# Fitting a nanobody to a PilZ domain

This site on a PilZ domain-containing protein from Psychromonas poses a mixed chemical problem: greasy side chains lie among arginines, small polar groups and loop backbone. A binder must cover the oily parts without stranding polar groups that give up their water.

Target sequence: MLITHDERRVFQRMEVKANVKIIKGEMEISGLCNDLSSTGMSLQVMEPVLRAGDNIKVILDTQNSRFVPLDVEANVLRVKEEAGRFIAAIEFTNFN

Starting nanobody: QVQLQESGGGLVQAGGSLRLSCAASGRTFSILQIGWFRQAPGKEREFVTAILLYTGLTNYADSVKGRFTISRDNAKNTAYLQMNSLKPEDTAVYYCAGKARPGGNAADVVNYWGQGTQVTVSS

A model of the two together, with the target as the first chain:
């Protein structure tokens, strides 16, 4: 693996296939975390309920007892529809 | 700002083990990720391993999987690299790197680097 000259790209994203709970207002949504970095996450949901600009809470439990569940607030940057599913890129705004 | 200091490097026989430490100081609560990189003479710096501090998730370069383990001690603000079954090809300067959010702005992240510690594996 090569290190790029761009300092912001020093660390690569970690591939994660784990279930997440997404909270938007009073709505609770099930989804899948595709990948994770220190600042963001790619989410897959089956319903068209996320929009760019949304503020959400994301709870990721890897179901691995060696890991503490991630509990973060995030902003939805973009959403793309692919094959009947919705892929959201999110940016963490606060860690709990 | 964050300061990173490596220790634990040295000379070891092939097949041996070393444990490197990366002690963080300063605004350590802002650190999101710690990792290790290495650079052999005449070669580009390469990724070895990293850990996401909030989840404990890790990844490893293929060349070190099964031999190297990254861990952390959050109470000591220290990350460790346990290196087992060392080979001459592992000879390099090892750098600790950290990704942190030093300000209040969630979008502002900065990478910090240690000074490096030499690891030499002899035949």
């Amino acid at each position: 693996m090569l290190i790029t000259h761009d300092e912001r790209r020093v660390f690569q994203r970690m591939e994660v296939k784990a279930n997440v709970k997404i909270i938007k207002g009073e709505m609770e949504i099930s989804g899948l975390c595709n990948d994770l970095s220190s600042t963001g996450m790619s989410l897959q949901v089956m319903e068209p309920v996320l929009r760019a600009g949304d503020n959400i809470k994301v709870i990721l439990d890897t179901q691995n007892s060696r890991f503490v569940p991630l509990d973060v607030e995030a902003n939805v940057l973009r959403v793309k529809e692919e094959a009947g599913r919705f892929i959201a890129a999110i940016e963490f705004t606060n860690f709990n | 700002q964050v300061q990173l200091q490596e220790s634990g490097g040295g000379l070891v026989q092939a097949g041996g083990s070393l444990r490197l430490s990366c002690a963080a100081s300063g605004r350590t609560f802002s650190i999101l990720q710690i990792g290790w990189f290495r650079q052999a003479p005449g070669k580009e710096r390469e990724f070895v391993t990293a850990i996401l501090l909030y989840t404990g998730l890790t990844n490893y370069a293929d060349s070190v999987k099964g031999r190297f383990t990254i861990s952390r001690d959050n109470a000591k603000n220290t990350a460790y690299l346990q290196m087992n079954s060392l080979k001459p090809e592992d000879t390099a300067v090892y750098y600790c790197a950290g990704k942190a959010r030093p300000g209040g702005n969630a979008a502002d992240v900065v990478n910090y680097w240690g000074q490096g510690t030499q690891v030499t594996v002899s035949s």

All structures and outcomes here are computed predictions, not measurements. Numbering is sequential along each chain, rather than by an antibody scheme. Residues belong to the nanobody unless marked as the target's, and the starting design is the first running best.

## Trial 1

What follows from Gln33Tyr in CDR1 with Leu52Ile and Asn59Ala in CDR2? Gln33 touches target Phe11 and Ser38, Leu52 meets target Met14, Leu36, Ser37 and Ser38, and Asn59 touches target Met14.

The combination is predicted to be very harmful. No reliable pose emerges, so contacts cannot show which replacement is responsible.

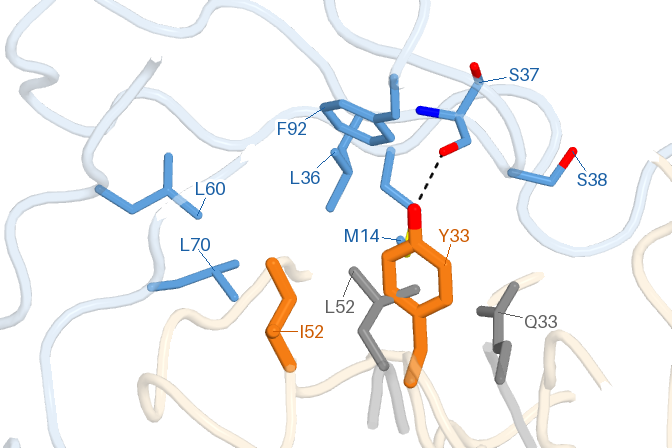
Gln33Tyr and Leu52Ile near target Met14, Leu36 and Ser38, with old side chains gray, new ones orange and target residues blue. Here and below, any dashes link polar atoms that lie close in one sampled model; only those that persist from model to model count as bonds in the text.

## Trial 2

Leu32 rests on target Ser38 and Phe95, while Ile34 grazes target Phe11 and Ala50 packs against it. How do Leu32Ile, Ile34Thr and Ala50Gly fare?

Predicted affinity falls, and the pose is uncertain. Removing nonpolar surface near target Phe11 is one possible cost.

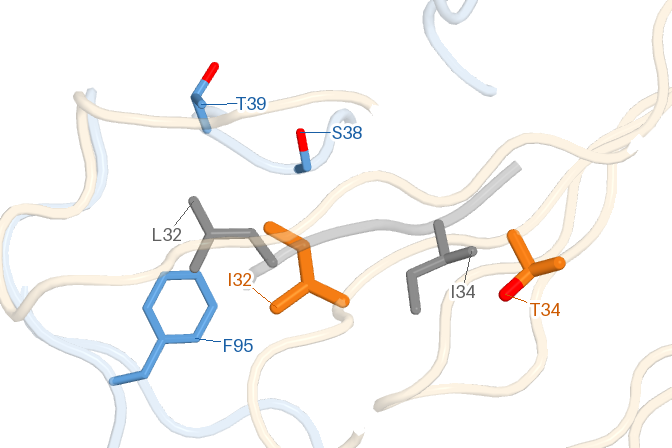
Leu32Ile and Ile34Thr with target Ser38, Thr39 and Phe95.

## Trial 3

Gly56 brushes target Phe67, Leu57 meets target Val16 and Phe67, and Arg101 in CDR3 lies on target Phe95. What do Gly56Met, Leu57Val and Arg101Val do?

The predicted effect is negative. Without a dependable pose, the cause stays open.

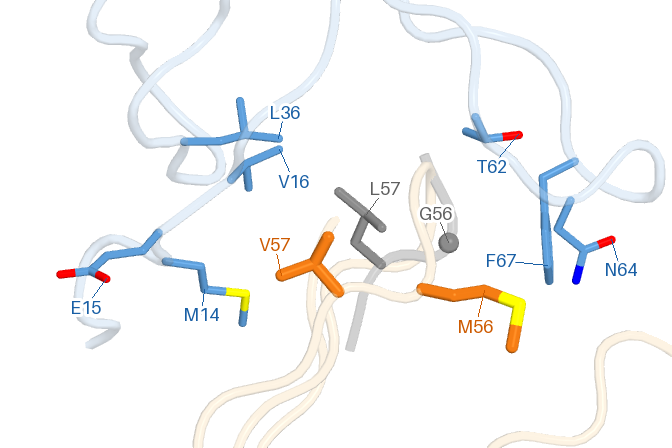
Leu57Val and Gly56Met with target Met14, Val16 and Phe67.

## Trial 4

Ile34 grazes target Phe11, Thr55 touches target Leu70, and Lys99 in CDR3 lies against target Phe11. What comes of Ile34Val, Thr55Val and Lys99Glu?

The set is predicted to be highly beneficial and becomes the running best. Glu99 hydrogen-bonds to target Ser38 and the backbone of target Val10 and Phe11. Val55 keeps the old contact and adds a backbone-to-backbone hydrogen bond with target Val68, while Val34 still only skims the target. Asn111 gains a bond to the backbone of target Arg8. A carboxylate probably suits the backbone NH groups of this arginine-rich loop, though the three replacements share the credit.

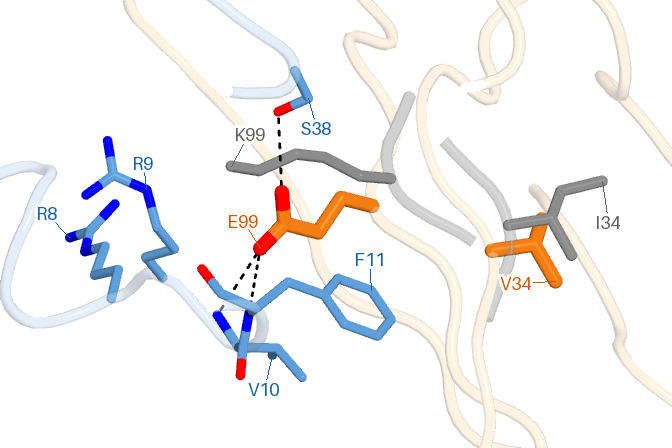
Lys99Glu and Ile34Val with target Arg9, Val10, Phe11 and Ser38.

## Trial 5

Gln33 touches target Phe11, Glu99 bonds to target Val10, Phe11 and Ser38, and Asn111 bonds to target Arg8. How does the design respond to Gln33Val, Glu99Phe and Asn111Val?

Predicted affinity falls steeply, leaving no trustworthy pose. None of the new side chains can hydrogen-bond, which plausibly leaves the target loop without partners.

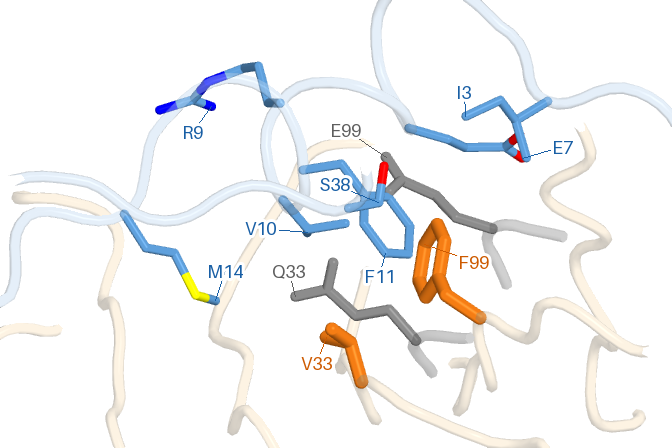
Glu99Phe and Gln33Val with target Val10, Phe11 and Ser38.

## Trial 6

Gln33 and Ala50 both touch target Phe11, whose backbone bonds to Glu99. What about Gln33His, Ala50Lys and Glu99Leu?

These are predicted to be strongly deleterious, and the pose is unresolved. Leucine cannot make glutamate's hydrogen bonds, and lysine may crowd target Phe11.

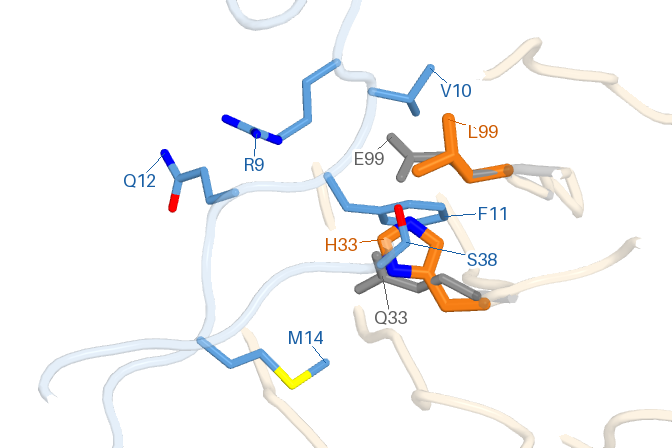
Glu99Leu and Gln33His, laid onto the earlier design's pose, with target Val10, Phe11 and Ser38.

## Trial 7

Tyr54 bonds to the backbone of target Ser37 and packs against target Leu70, Phe92 and Phe95. Asn59 touches target Met14, and Ala97 skims target Val10 and Phe11. What happens with Tyr54Met, Asn59Tyr and Ala97Asp?

The predicted effect is strongly negative, with no settled pose. Losing the ring at 54 or placing a charge beside greasy residues could each contribute.

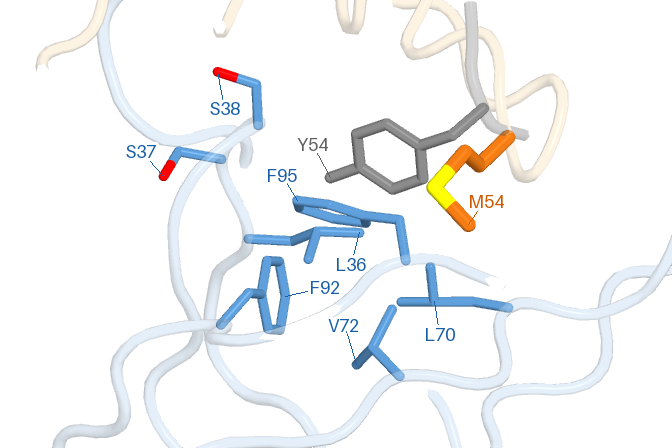
Tyr54Met with target Ser37, Leu70, Phe92 and Phe95.

## Trial 8

Asn59 touches target Met14, Ala106 meets target Glu91 and Thr93, and Asn111 rests on target Val10 while bonding to target Arg8. How do Asn59Leu, Ala106Asn and Asn111Trp compare?

They are predicted to be harmful. Leu59 adds target Gln12, but Asn106 has no lasting contact and Trp111 keeps only target Val10. Glu99 also loses its hold on that valine. The extra packing apparently cannot repay these losses.

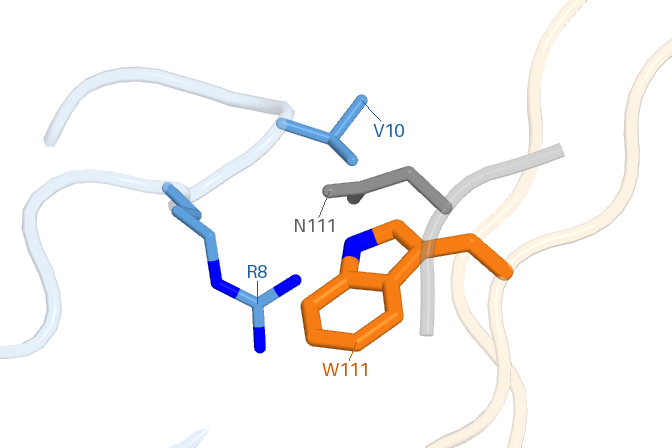
Asn111Trp with target Arg8 and Val10.

## Trial 9

Leu32 touches target Ser38, Gly35 grazes target Phe11, and Leu52 meets target Met14, Leu36, Ser37 and Ser38. What results from Leu32Val, Gly35Gln and Leu52Phe?

Predicted affinity drops sharply, and no credible pose remains. Glutamine may not fit where glycine sat, but the replacements cannot be separated.

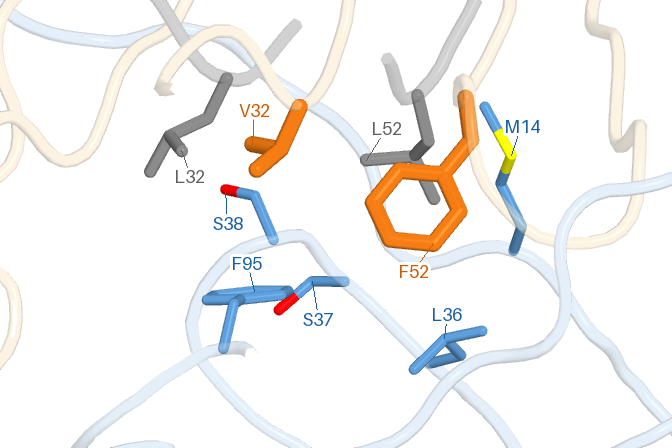
Leu52Phe and Leu32Val with target Met14, Leu36, Ser38 and Phe95.

## Trial 10

Gln33 touches target Phe11, Leu52 meets target Met14 and Leu36 through Ser38, and Gly103 has no stable contact. What do Gln33Met, Leu52Phe and Gly103Thr bring?

The trio is predicted to be helpful and becomes the running best. Met33 reaches target Phe11, Met14 and Ser38. Phe52 trades the two serines for target Leu70, and Thr103 has no stable contact either. Tyr54 loses its bond to target Ser37, while Ile51 gains target Phe67. Better nonpolar packing is the likely reason, and trial 9's result probably owes more to its other replacements than to Phe52.

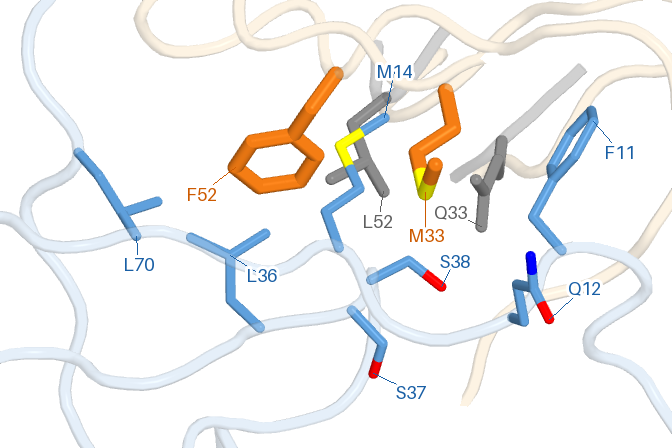
Leu52Phe and Gln33Met with target Phe11, Met14, Leu36 and Leu70.

## Trial 11

Ile31 in CDR1 makes no steady contact with the target. What does Ile31Leu do alone?

The predicted effect is positive, and this variant is the new running best. Leu31 also stays clear of the target, so contacts do not explain the gain.

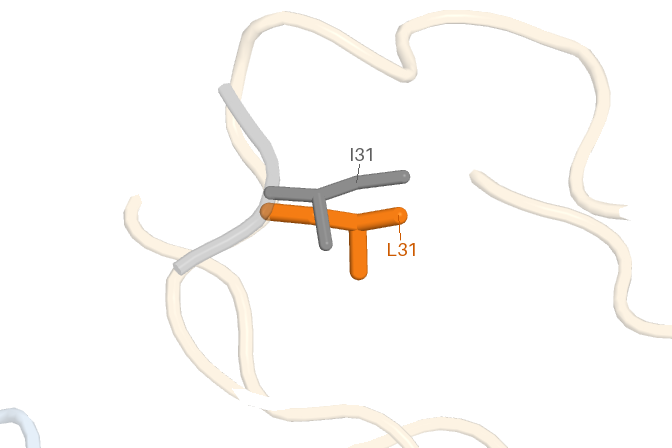
Ile31Leu, with no target residue close enough to be drawn.

## Trial 12

Leu32 touches target Ser38 and Phe95, Tyr54 covers target Val68, Leu70 and Phe95, and Ala97 meets target Phe11. How do Leu32Thr, Tyr54Met and Ala97Met fare?

Together they are predicted to be very harmful. Thr32 loses target Ser38 and Met54 loses target Phe95. Met97 adds target Val10, but Glu99 no longer bonds to that residue's backbone. Lost aromatic packing and a disturbed Glu99 may both matter.

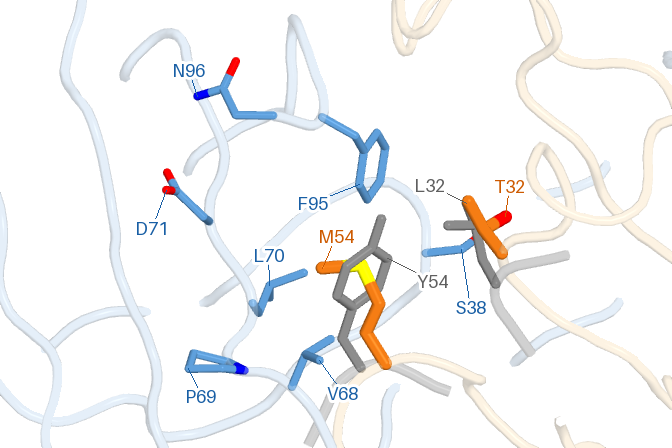
Tyr54Met and Leu32Thr with target Ser38, Val68, Leu70 and Phe95.

## Trial 13

Phe52 sits against target Met14, Leu36 and Leu70. What is the effect of Phe52Trp?

Predicted affinity falls a long way. Trp52 exchanges target Leu70 for target Ser37 and Ser38, while Met33, Ile51 and Tyr54 lose target Met14, Phe67 and Phe95, respectively. The double ring seems too large, unsettling its neighbours.

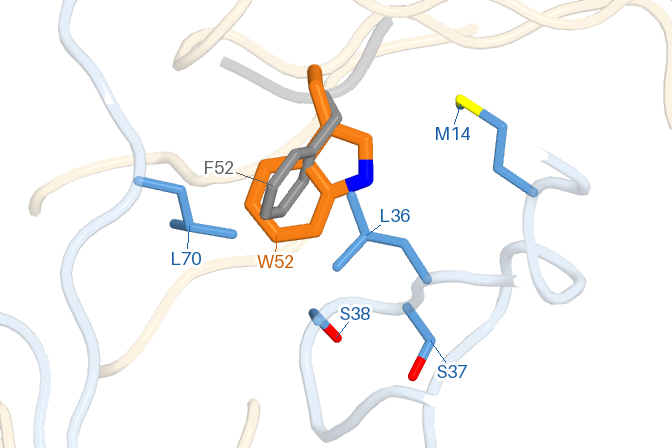
Phe52Trp with target Met14, Leu36, Ser37, Ser38 and Leu70.

## Trial 14

Asn111 in CDR3 touches target Val10 and bonds to the backbone of target Arg8. How does Asn111Asp compare?

It is predicted to be deleterious. Asp111 keeps the packing but loses the hydrogen bond, probably because a carboxylate cannot donate one to a backbone carbonyl as an amide can.

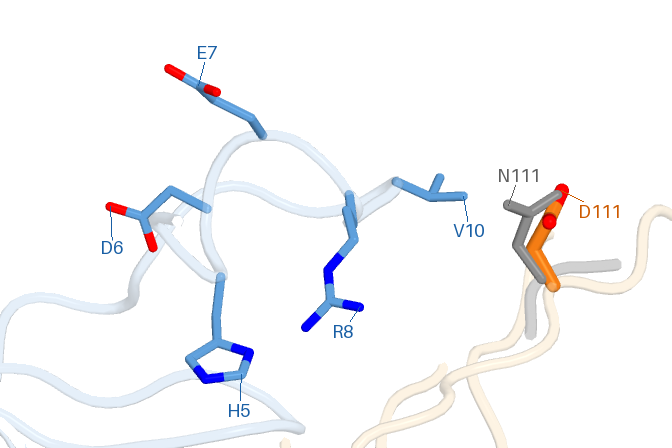
Asn111Asp with target Glu7, Arg8 and Val10.

## Trial 15

Val34 grazes target Phe11, Phe52 meets target Met14, Leu36 and Leu70, and Glu99 bonds to target Val10, Phe11 and Ser38. What follows from Val34Ile, Phe52Leu and Glu99Lys?

The predicted effect is heavily negative, and the pose becomes unreliable. All three restore starting residues, plausibly undoing both nonpolar packing and hydrogen bonds.

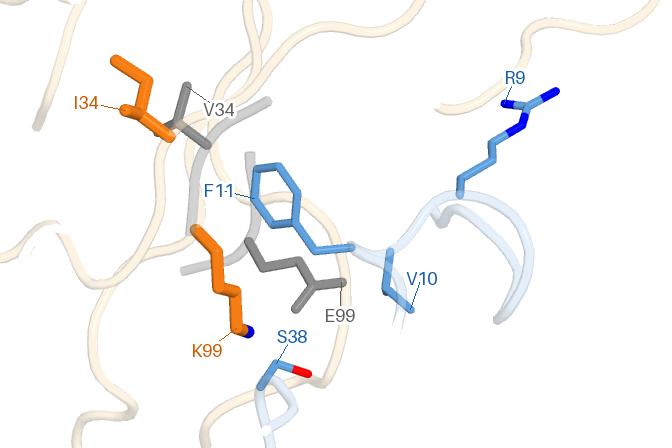
Glu99Lys and Val34Ile with target Arg9, Val10, Phe11 and Ser38.

## Trial 16

Thr58 brushes target Met14, Asn59 packs against it, and Glu99 engages target Arg9, Val10, Phe11 and Ser38. What about Thr58Val, Asn59Gly and Glu99Arg?

Predicted affinity falls greatly. Val58 and Gly59 only skim the target. Arg99 still bonds to target Ser38 but not to the loop backbone, suggesting that the serine bond alone is not enough.

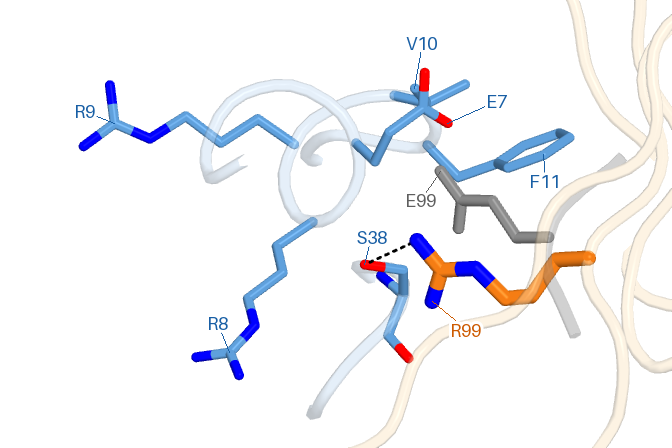
Glu99Arg with target Arg9, Val10, Phe11 and Ser38.

## Trial 17

Gly98 in CDR3 makes only glancing contact with target Phe11. What does Gly98Lys do?

It is predicted to be harmful. Lys98 touches no more than glycine does, while Asn74 and Arg101 lose bonds to the backbone of target Arg66 and Thr93, respectively. The added side chain may shift the fit indirectly.

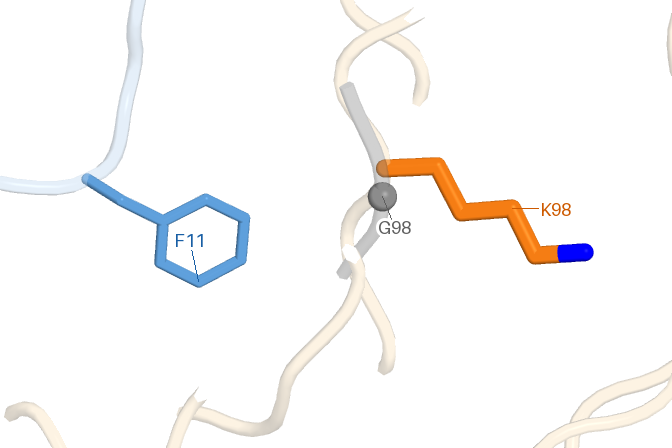
Gly98Lys with target Phe11.

## Trial 18

Glu99 packs against target Arg9 and Val10 and bonds to target Val10, Phe11 and Ser38. What happens with Glu99Lys alone?

The replacement is predicted to be severely deleterious. Lys99 touches target Phe11 and Ser38 without hydrogen-bonding, and Asn111 and Arg101 lose bonds to the target backbone too. This isolates position 99, where the loop appears to need an acceptor that lysine cannot supply.

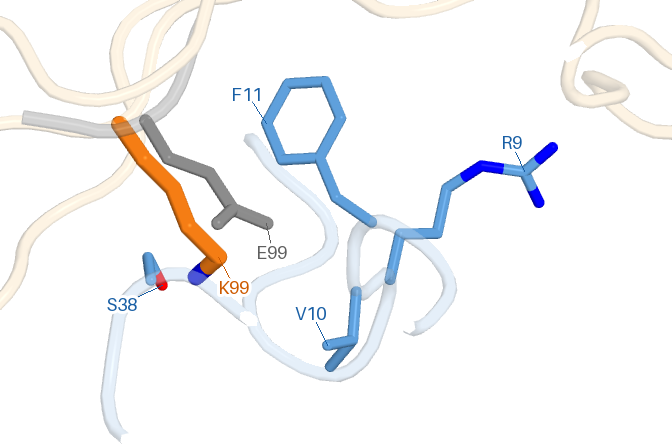
Glu99Lys with target Arg9, Val10, Phe11 and Ser38.

## What this target wants

The overall best comes from trial 11 and carries Ile31Leu, Gln33Met, Ile34Val, Leu52Phe, Thr55Val, Lys99Glu and Gly103Thr. Its predicted affinity is far above that of the start, and its interface is modelled with confidence.

Final nanobody: QVQLQESGGGLVQAGGSLRLSCAASGRTFSLLMVGWFRQAPGKEREFVTAIFLYVGLTNYADSVKGRFTISRDNAKNTAYLQMNSLKPEDTAVYYCAGEARPTGNAADVVNYWGQGTQVTVSS

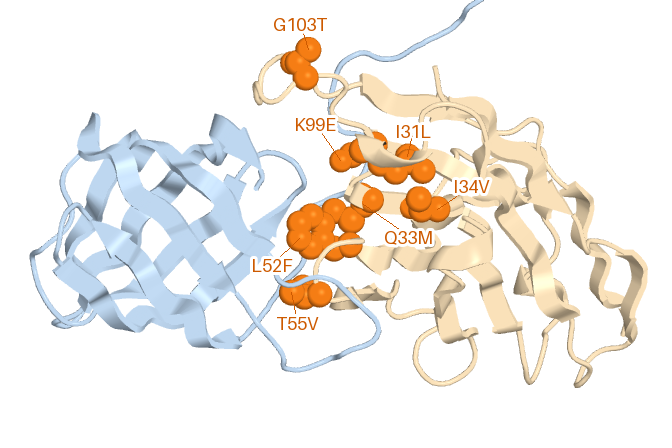
The whole final complex, with the target pale blue, the binder pale orange and side chains that differ from the start as orange spheres.

The predictions favor polar partners for the target's arginine-rich loop: glutamate at 99 for target Ser38 and the backbone of target Val10 and Phe11, and an amide at 111 for the backbone of target Arg8.

They also favor closely fitted nonpolar cover. Phe52 fits against target Met14, Leu36 and Leu70, Met33 spans target Phe11 and Met14, and Tyr54 and Val55 flank target Leu70, with Tyr54 reaching target Phe95. Support for 33, 54 and 55 comes only from combined replacements. Framework Phe37, Phe47 and Trp113 help enclose target Val10 and Phe11, and leucine is preferred at 31 for reasons the contacts do not show.

Single replacements argue against lysine at 98 or 99, tryptophan at 52 and aspartate at 111. Combined ones suggest also avoiding arginine or greasy side chains at 99 and methionine at 54.